The target is a PadR N-terminal domain-containing transcription regulator from Bacillales: MEVNPQFKKGVLELCCLFLIQKKDCYGYELANQVSKYIEVAEGAIYPVLRRLVKEEYCSTYLVESNEGPSRKYYQLSVKGEIYLNELISEWNNFTDSVAKLLTEGGSRK

The starting binder is a 92-residue minibinder: GEEERIERAKRIISRFFGTADVLFDKSHEELEESEDEEKKEQLEQLIERLSIVVAIMKVVAENVENPKAEEIAKALSKILEALIEEFERIAQ

Modelled complex:
């Protein structure tokens, strides 16, 4: 499904932060997990991750790998956790509002 | 035997994804920081090709027990190496 780019960007932020909250992840791991649910190009999450770090919603650290180069892991910051909770709340409010329209909005009482 | 071939393929695949992750990260960093429109176009094209190669390797990883998995993973790794060399030329 093709969606508005700004909406997709906001959804990807929510998804990445949600996954990072559960555990620290490296970039490809996040791309792989998101792609199981949302059809996006493998590299699409990297601009999102860069923004999350720039805005200090996440921090990064390197982990040595036996199989290839060191991997950059993303860790949720306190600021990021607050932002994630706001995003979840906004998402729930939006979807609740749409659900009310779809169930009530053509009815006259 | 078959077990050893599968383990070799898994190691190649693991190394591939780790290396691709670094290239994605570096390519997007360079793209964001550049003011050269030609360089930005080259980086966007590189990122697109990297995305395709990664998508193919994911299919290989899902079928790692296939007798051809190691051979295909090696071929995709050579393509990744070429993309890294291309990135280095662009980023100079």

The site combines helical target residues (G27, Y28, N32, S35, G43, Y46, P47, R50), loop residues Y26 and E42, a loop running from E67 to S70, and strand residues R71 and K72. Binder helix 1 lies across most of this surface, from R11 near target E67, through D21 near target Y28 and Y46, to E32 near target R50. Binder helix 2 adds S51, V54 and K58 around target E42 and G43. All structures and binding effects here are computed, and none is measured.

With the starting binder as the running best, T19M/D21L makes predicted affinity fall sharply. Binder T19 originally rests on target P69, while D21 hydrogen bonds to target Y46 and the backbone of G27 and Y28. A leucine side chain can make none of those bonds. The variant has no reliably modelled binding mode, and this pair alone cannot show which replacement is responsible.

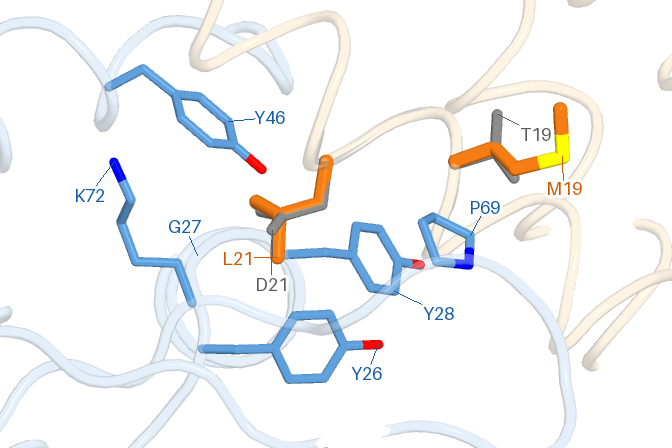
T19M/D21L is overlaid on the earlier pose near target G27, Y28, Y46 and P69, with old side chains in gray, new ones in orange and target residues in blue. Only one of the repeated predictions is pictured each time, with dashes for its possible hydrogen bonds; a bond that most other predictions lack is treated as absent in the text.

D21L on its own is computed to be strongly unfavorable, so the methionine is not needed to produce a large drop. Again the binder cannot be placed with confidence. Aspartate and leucine have similar branched shapes, which points to chemistry as the cause: a carboxylate can accept hydrogen bonds from backbone NH groups and a tyrosine hydroxyl, whereas leucine would cover them without satisfying them.

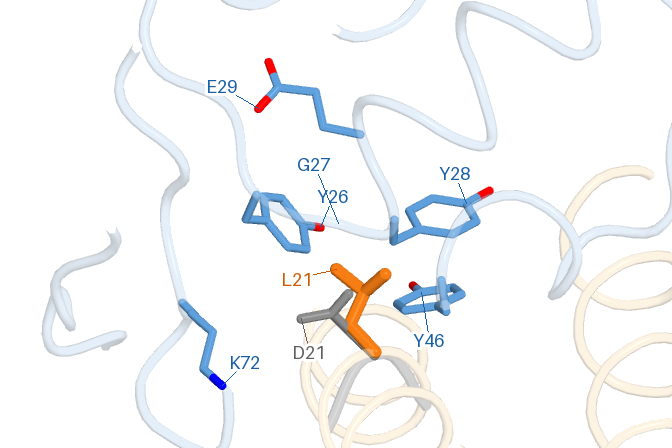
D21L is overlaid on the earlier pose among target Y26, G27, Y28 and Y46.

The V22R/E32Q design underperforms the starting binder in silico. Binder R22 keeps the valine's contact with target P69 and adds a hydrogen bond to the S70 backbone. Further along helix 1, Q32 makes a neutral hydrogen bond to target R50 where glutamate makes a salt bridge. Losing the charge pair may outweigh the added bond, though neither replacement is tested alone.

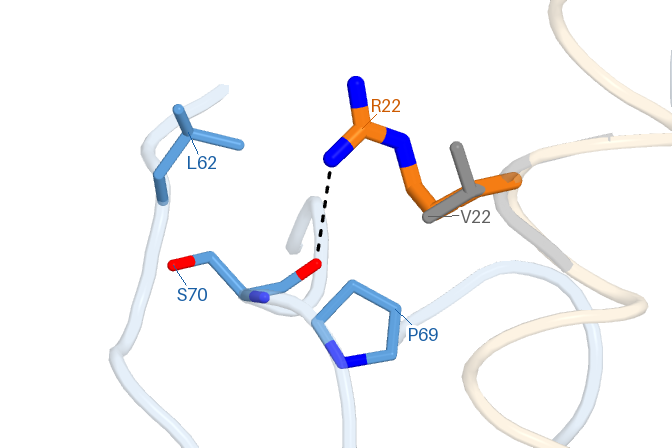
V22R is shown with target L62, P69 and S70.

With H28W, predicted affinity rises, and this design becomes the running best. Binder H28 lies against target Y46 and P47. Tryptophan retains both contacts and adds a hydrogen bond to the backbone of target G43. The gain plausibly comes from that bond and from the broader ring, which suits a surface of tyrosine and proline.

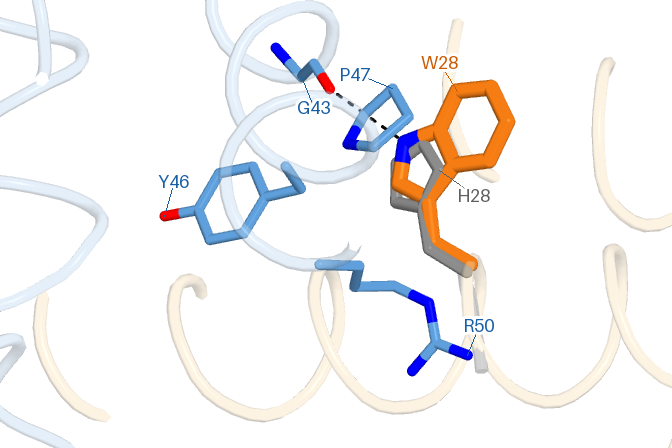
H28W is shown with target G43, Y46, P47 and R50.

Adding F24I/D25F is predicted to be strongly deleterious. In the running best, binder F24 covers target E42, G43 and Y46, and its neighbor D25 forms a salt bridge with target K72. The pair removes both an aromatic face and a complementary charge from their places on helix 1. Either loss could matter, and the new complex is too uncertain to interpret.

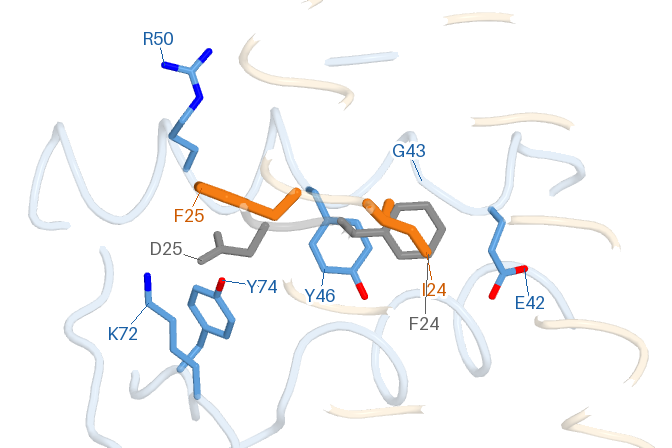
F24I/D25F appears alongside target E42, G43, Y46 and K72.

T19Y/W28V outperforms the running best in silico, and both replacements carry forward. Binder Y19 spreads over target G68 and P69, where threonine reaches only P69. V28 still meets target Y46 and P47 but gives up the tryptophan's hydrogen bond. Elsewhere, binder E29 and E33 gain salt bridges to target R50, while D21 loses its bond to the target G27 backbone. Better loop coverage and charge pairing could explain the gain, but the pair does not establish that valine itself is preferable to tryptophan.

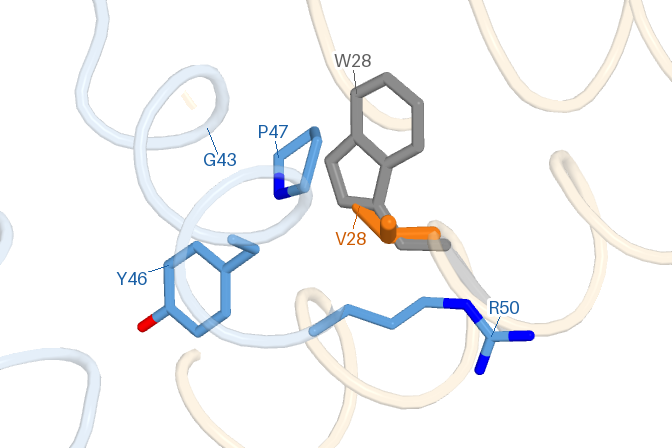
W28V is shown with target G43, Y46, P47 and R50.

F17V is predicted to be neutral and is not kept. Binder F17 leans on target Y28, and valine touches both Y26 and Y28. Meanwhile binder D21 and K58 lose their packing against target Y28, and K58 loses its salt bridge to target E42. These shifts may offset one another, and an aromatic ring appears dispensable at binder position 17.

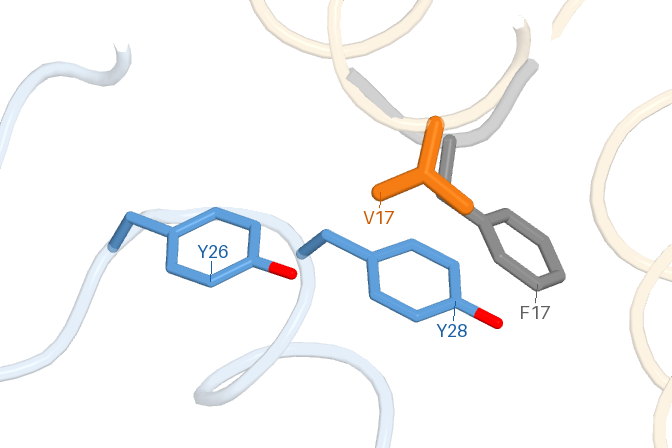
F17V appears beside target Y26 and Y28.

Predicted affinity decreases with V28F/E32Y. Binder F28 adds target G43 to the valine's contacts, and Y32 lies against target P47 and R50. However, the salt bridges from binder E29, E32 and E33 to R50 all disappear. The likely reading is that extra aromatic packing does not repay the lost charge pairing. Bulk at binder position 28 is a less convincing explanation, given the result for H28W.

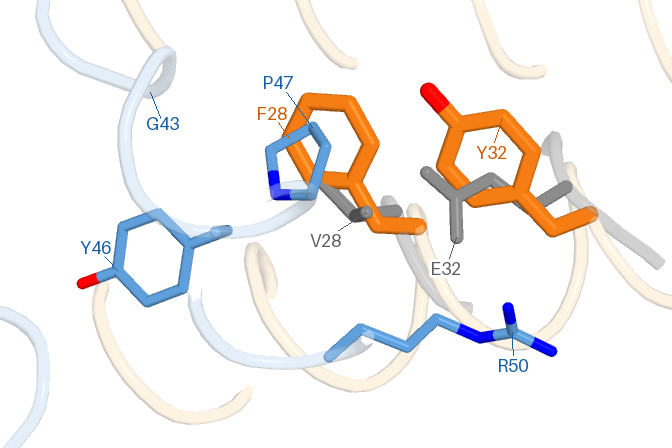
V28F/E32Y is shown with target G43, Y46, P47 and R50.

The F17M/V28A design is computed to be unfavorable. Binder M17 stays on target Y28 and bonds to Y26 through its own backbone, while A28 still touches target Y46 and P47. Binder E32 gains a salt bridge to target K54, but E33 loses its bridge to R50, and binder D21 and V54 no longer pack against target Y28. Alanine may offer too little nonpolar surface, although its effect cannot be separated from the methionine's.

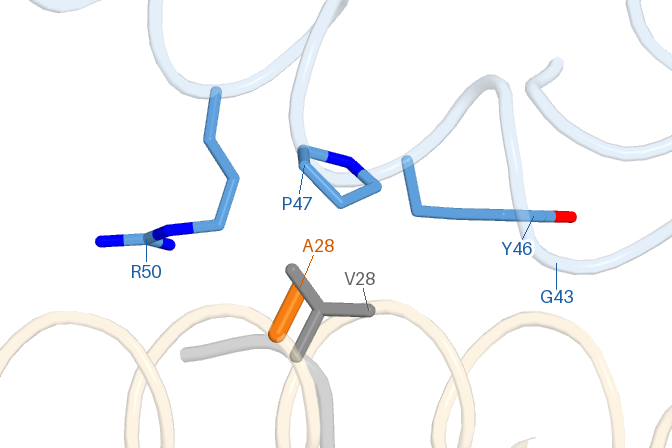
V28A is drawn with target G43, Y46, P47 and R50.

For F17E/S51G, predicted affinity increases, giving a new running best that also retains Y19 and V28. Binder E17 contacts target Y28, as phenylalanine does. On helix 2, G51 gives up the serine's hydrogen bond to the target G43 backbone and only grazes E42. These local changes do not explain the gain. Nearby, though, binder A20 now meets target Y28 and D21 recovers its bond to G27, so the smaller side chains may let helix 1 seat more closely.

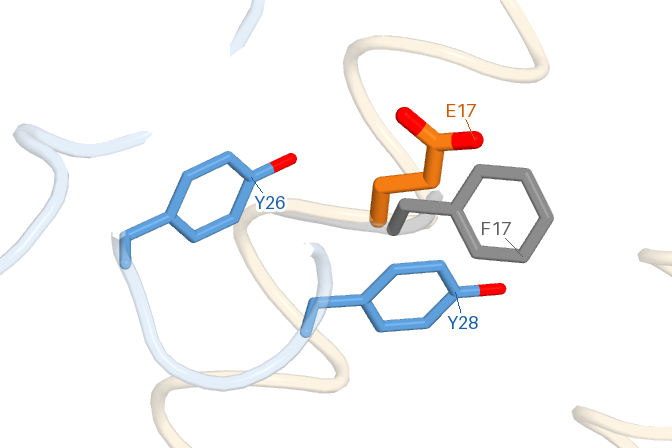
F17E appears beside target Y26 and Y28.

A20F/E32R underperforms the new running best in silico by a wide margin. Binder A20 presents just a methyl group to target Y28, so a phenyl ring may crowd that spot. E32R turns a salt bridge partner of target R50 into a like charge. Both are plausible liabilities, but there is no trustworthy model of the complex in which to check them.

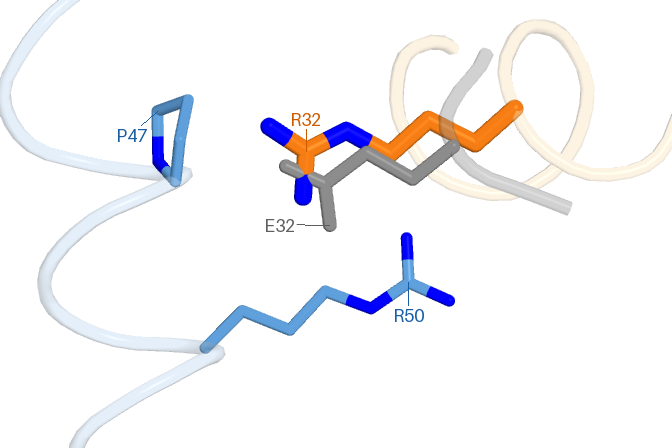
E32R is shown with target P47 and R50.

The single replacement G18W is predicted to be deleterious. Binder G18 only brushes target P69 and R71, whereas tryptophan contacts S65, G68, P69 and R71 and hydrogen bonds to the P69 backbone. Other gains include a bond from binder R15 to the target E67 backbone and a salt bridge from D21 to target R71. Against that, binder S14 loses its hydrogen bonds to R71 and its contact with E67. The indole seems to disrupt an arrangement worth more than the contacts it adds.

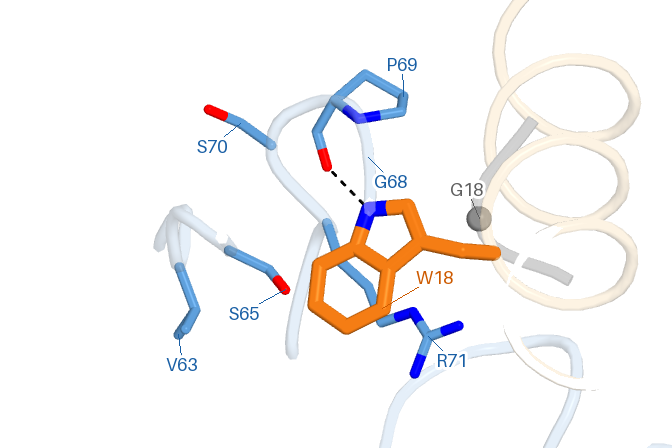
G18W is drawn among target S65, G68, P69, S70 and R71.

Predicted affinity falls steeply with E17W/D21I. The first replacement puts a large ring where binder E17 meets target Y28, and the second removes the carboxylate that bonds to target G27, Y28 and Y46. No dependable bound arrangement emerges. By analogy with D21L, the isoleucine could be enough to explain this, though the tryptophan may contribute.

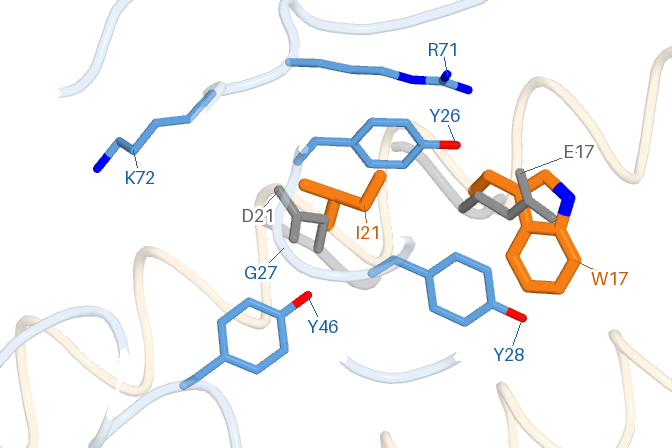
E17W/D21I is shown with target Y26, G27, Y28 and Y46.

V53I leaves predicted affinity about the same, so the running best keeps its valine. Neither side chain at this helix 2 position makes a persistent contact with the target. One extra methylene away from the interface presumably changes little that the target can sense.

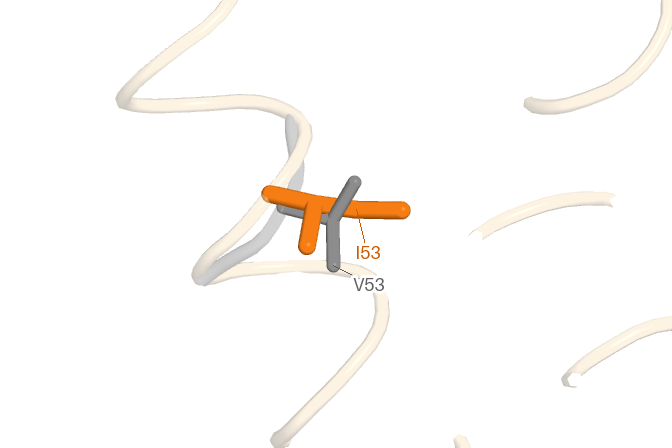
V53I is shown on the binder, with no target residue near enough to draw.

E17G/G51K is computed to be highly unfavorable. Glycine at binder position 17 removes the side chain that meets target Y28, and it also tends to destabilize helices. At position 51, a long lysine replaces a glycine that skims target E42. Pairing with that glutamate might look attractive, but there may be too little room. With the binder's placement uncertain, both explanations remain inferences.

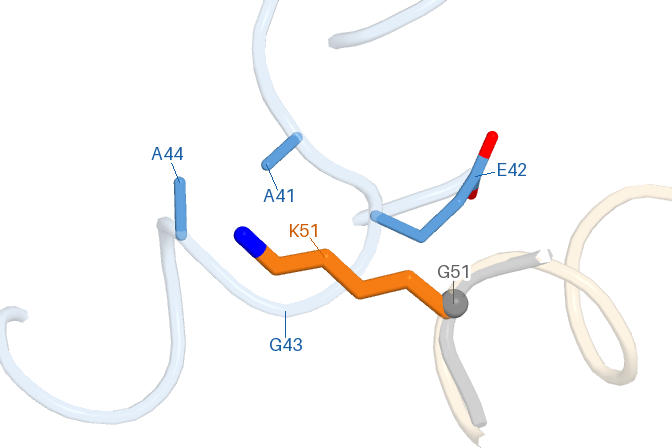
G51K is overlaid on the earlier pose near target A41, E42, G43 and A44.

With E17W/E32K, predicted affinity decreases greatly. Binder K32 would put a positive charge where glutamate pairs with target R50, and W17 would add bulk beside target Y28, though the model settles on no reliable complex. Every design that replaces binder E32 fares worse, which suggests that the acid matters, but each also carries a second replacement.

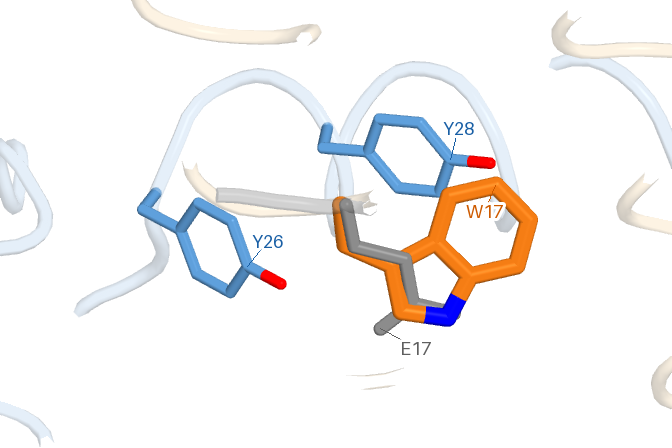
E17W is overlaid on the earlier pose beside target Y26 and Y28.

The R11N/D21V design is predicted to be severely deleterious. Asparagine shortens the binder side chain that reaches target E67, and valine removes the hydrogen bonding of D21 to target G27, Y28 and Y46. The new contacts cannot be assigned. The cost of R11N is unknown, but the outcome matches those of the other designs with an aliphatic residue at position 21.

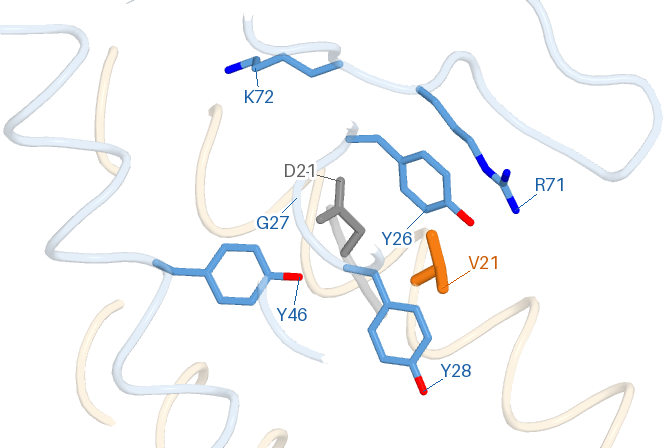
D21V is drawn among target Y26, G27, Y28 and Y46.

A20Y alone makes predicted affinity fall sharply. The tyrosine keeps the alanine's contact with target Y28 and also reaches Y46, while binder K58 loses its hydrogen bond to target S35. That modest exchange hardly accounts for so large a drop. Crowding next to binder D21 is a reasonable guess, and it fits the result for the design containing A20F.

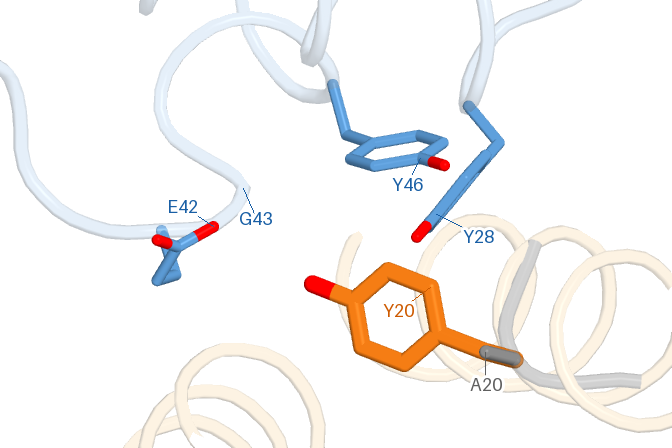
A20Y is shown with target Y28, E42, G43 and Y46.

G51L/K58T heavily underperforms the running best in silico. On helix 2, binder K58 lies against target N32, hydrogen bonds to S35 and forms a salt bridge with E42. Threonine lacks both the reach and the charge to do the same. Leucine adds bulk where binder G51 passes close to target E42. Either could be responsible, and the variant yields no convincing binding geometry.

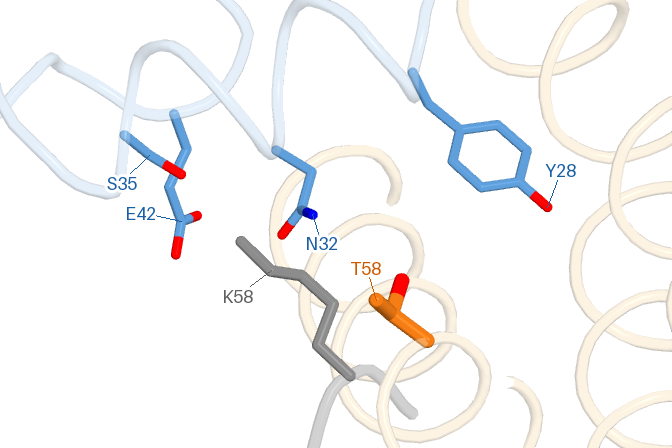
K58T appears alongside target Y28, N32, S35 and E42.

The best design overall is F17E/T19Y/H28V/S51G, which far outperforms the start in silico and has a confidently predicted interface: GEEERIERAKRIISRFEGYADVLFDKSVEELEESEDEEKKEQLEQLIERLGIVVAIMKVVAENVENPKAEEIAKALSKILEALIEEFERIAQ

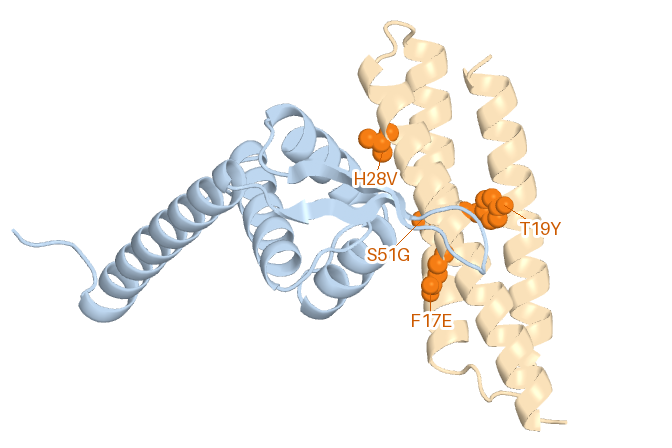
The whole final complex is shown with the target in pale blue, the binder in pale orange and the side chains that differ from the start as orange spheres.

The predictions most clearly favor keeping aspartate at binder position 21, where it bonds to target Y46 and the backbone of G27 and Y28. They also favor small residues nearby, alanine at 20 and glycine at 18, since a large aromatic at either lowers predicted affinity despite touching more of the target. Glycine at binder position 51 looks preferable to lysine or leucine, although that evidence comes from paired replacements.

Around this center, the favored binder matches the target's charges, with E29, E32 and E33 around target R50, D25 opposite target K72, and K58 reaching target E42 and S35. Its packing comes from Y19 on target G68 and P69, F24 over target G43 and Y46, and a nonpolar residue at 28 against target Y46 and P47. Tryptophan at 28 is favored over histidine in isolation, while valine there and the other choices in this group are supported only in combination. Binder position 17 needs no aromatic ring, and position 53 accepts valine or isoleucine.

The predictions argue against aliphatic replacements for binder D21, bulky rings at 18 or 20 and, more tentatively, removing or reversing the negative charge facing target R50. They favor preserving the existing polar network over adding contact area at its expense.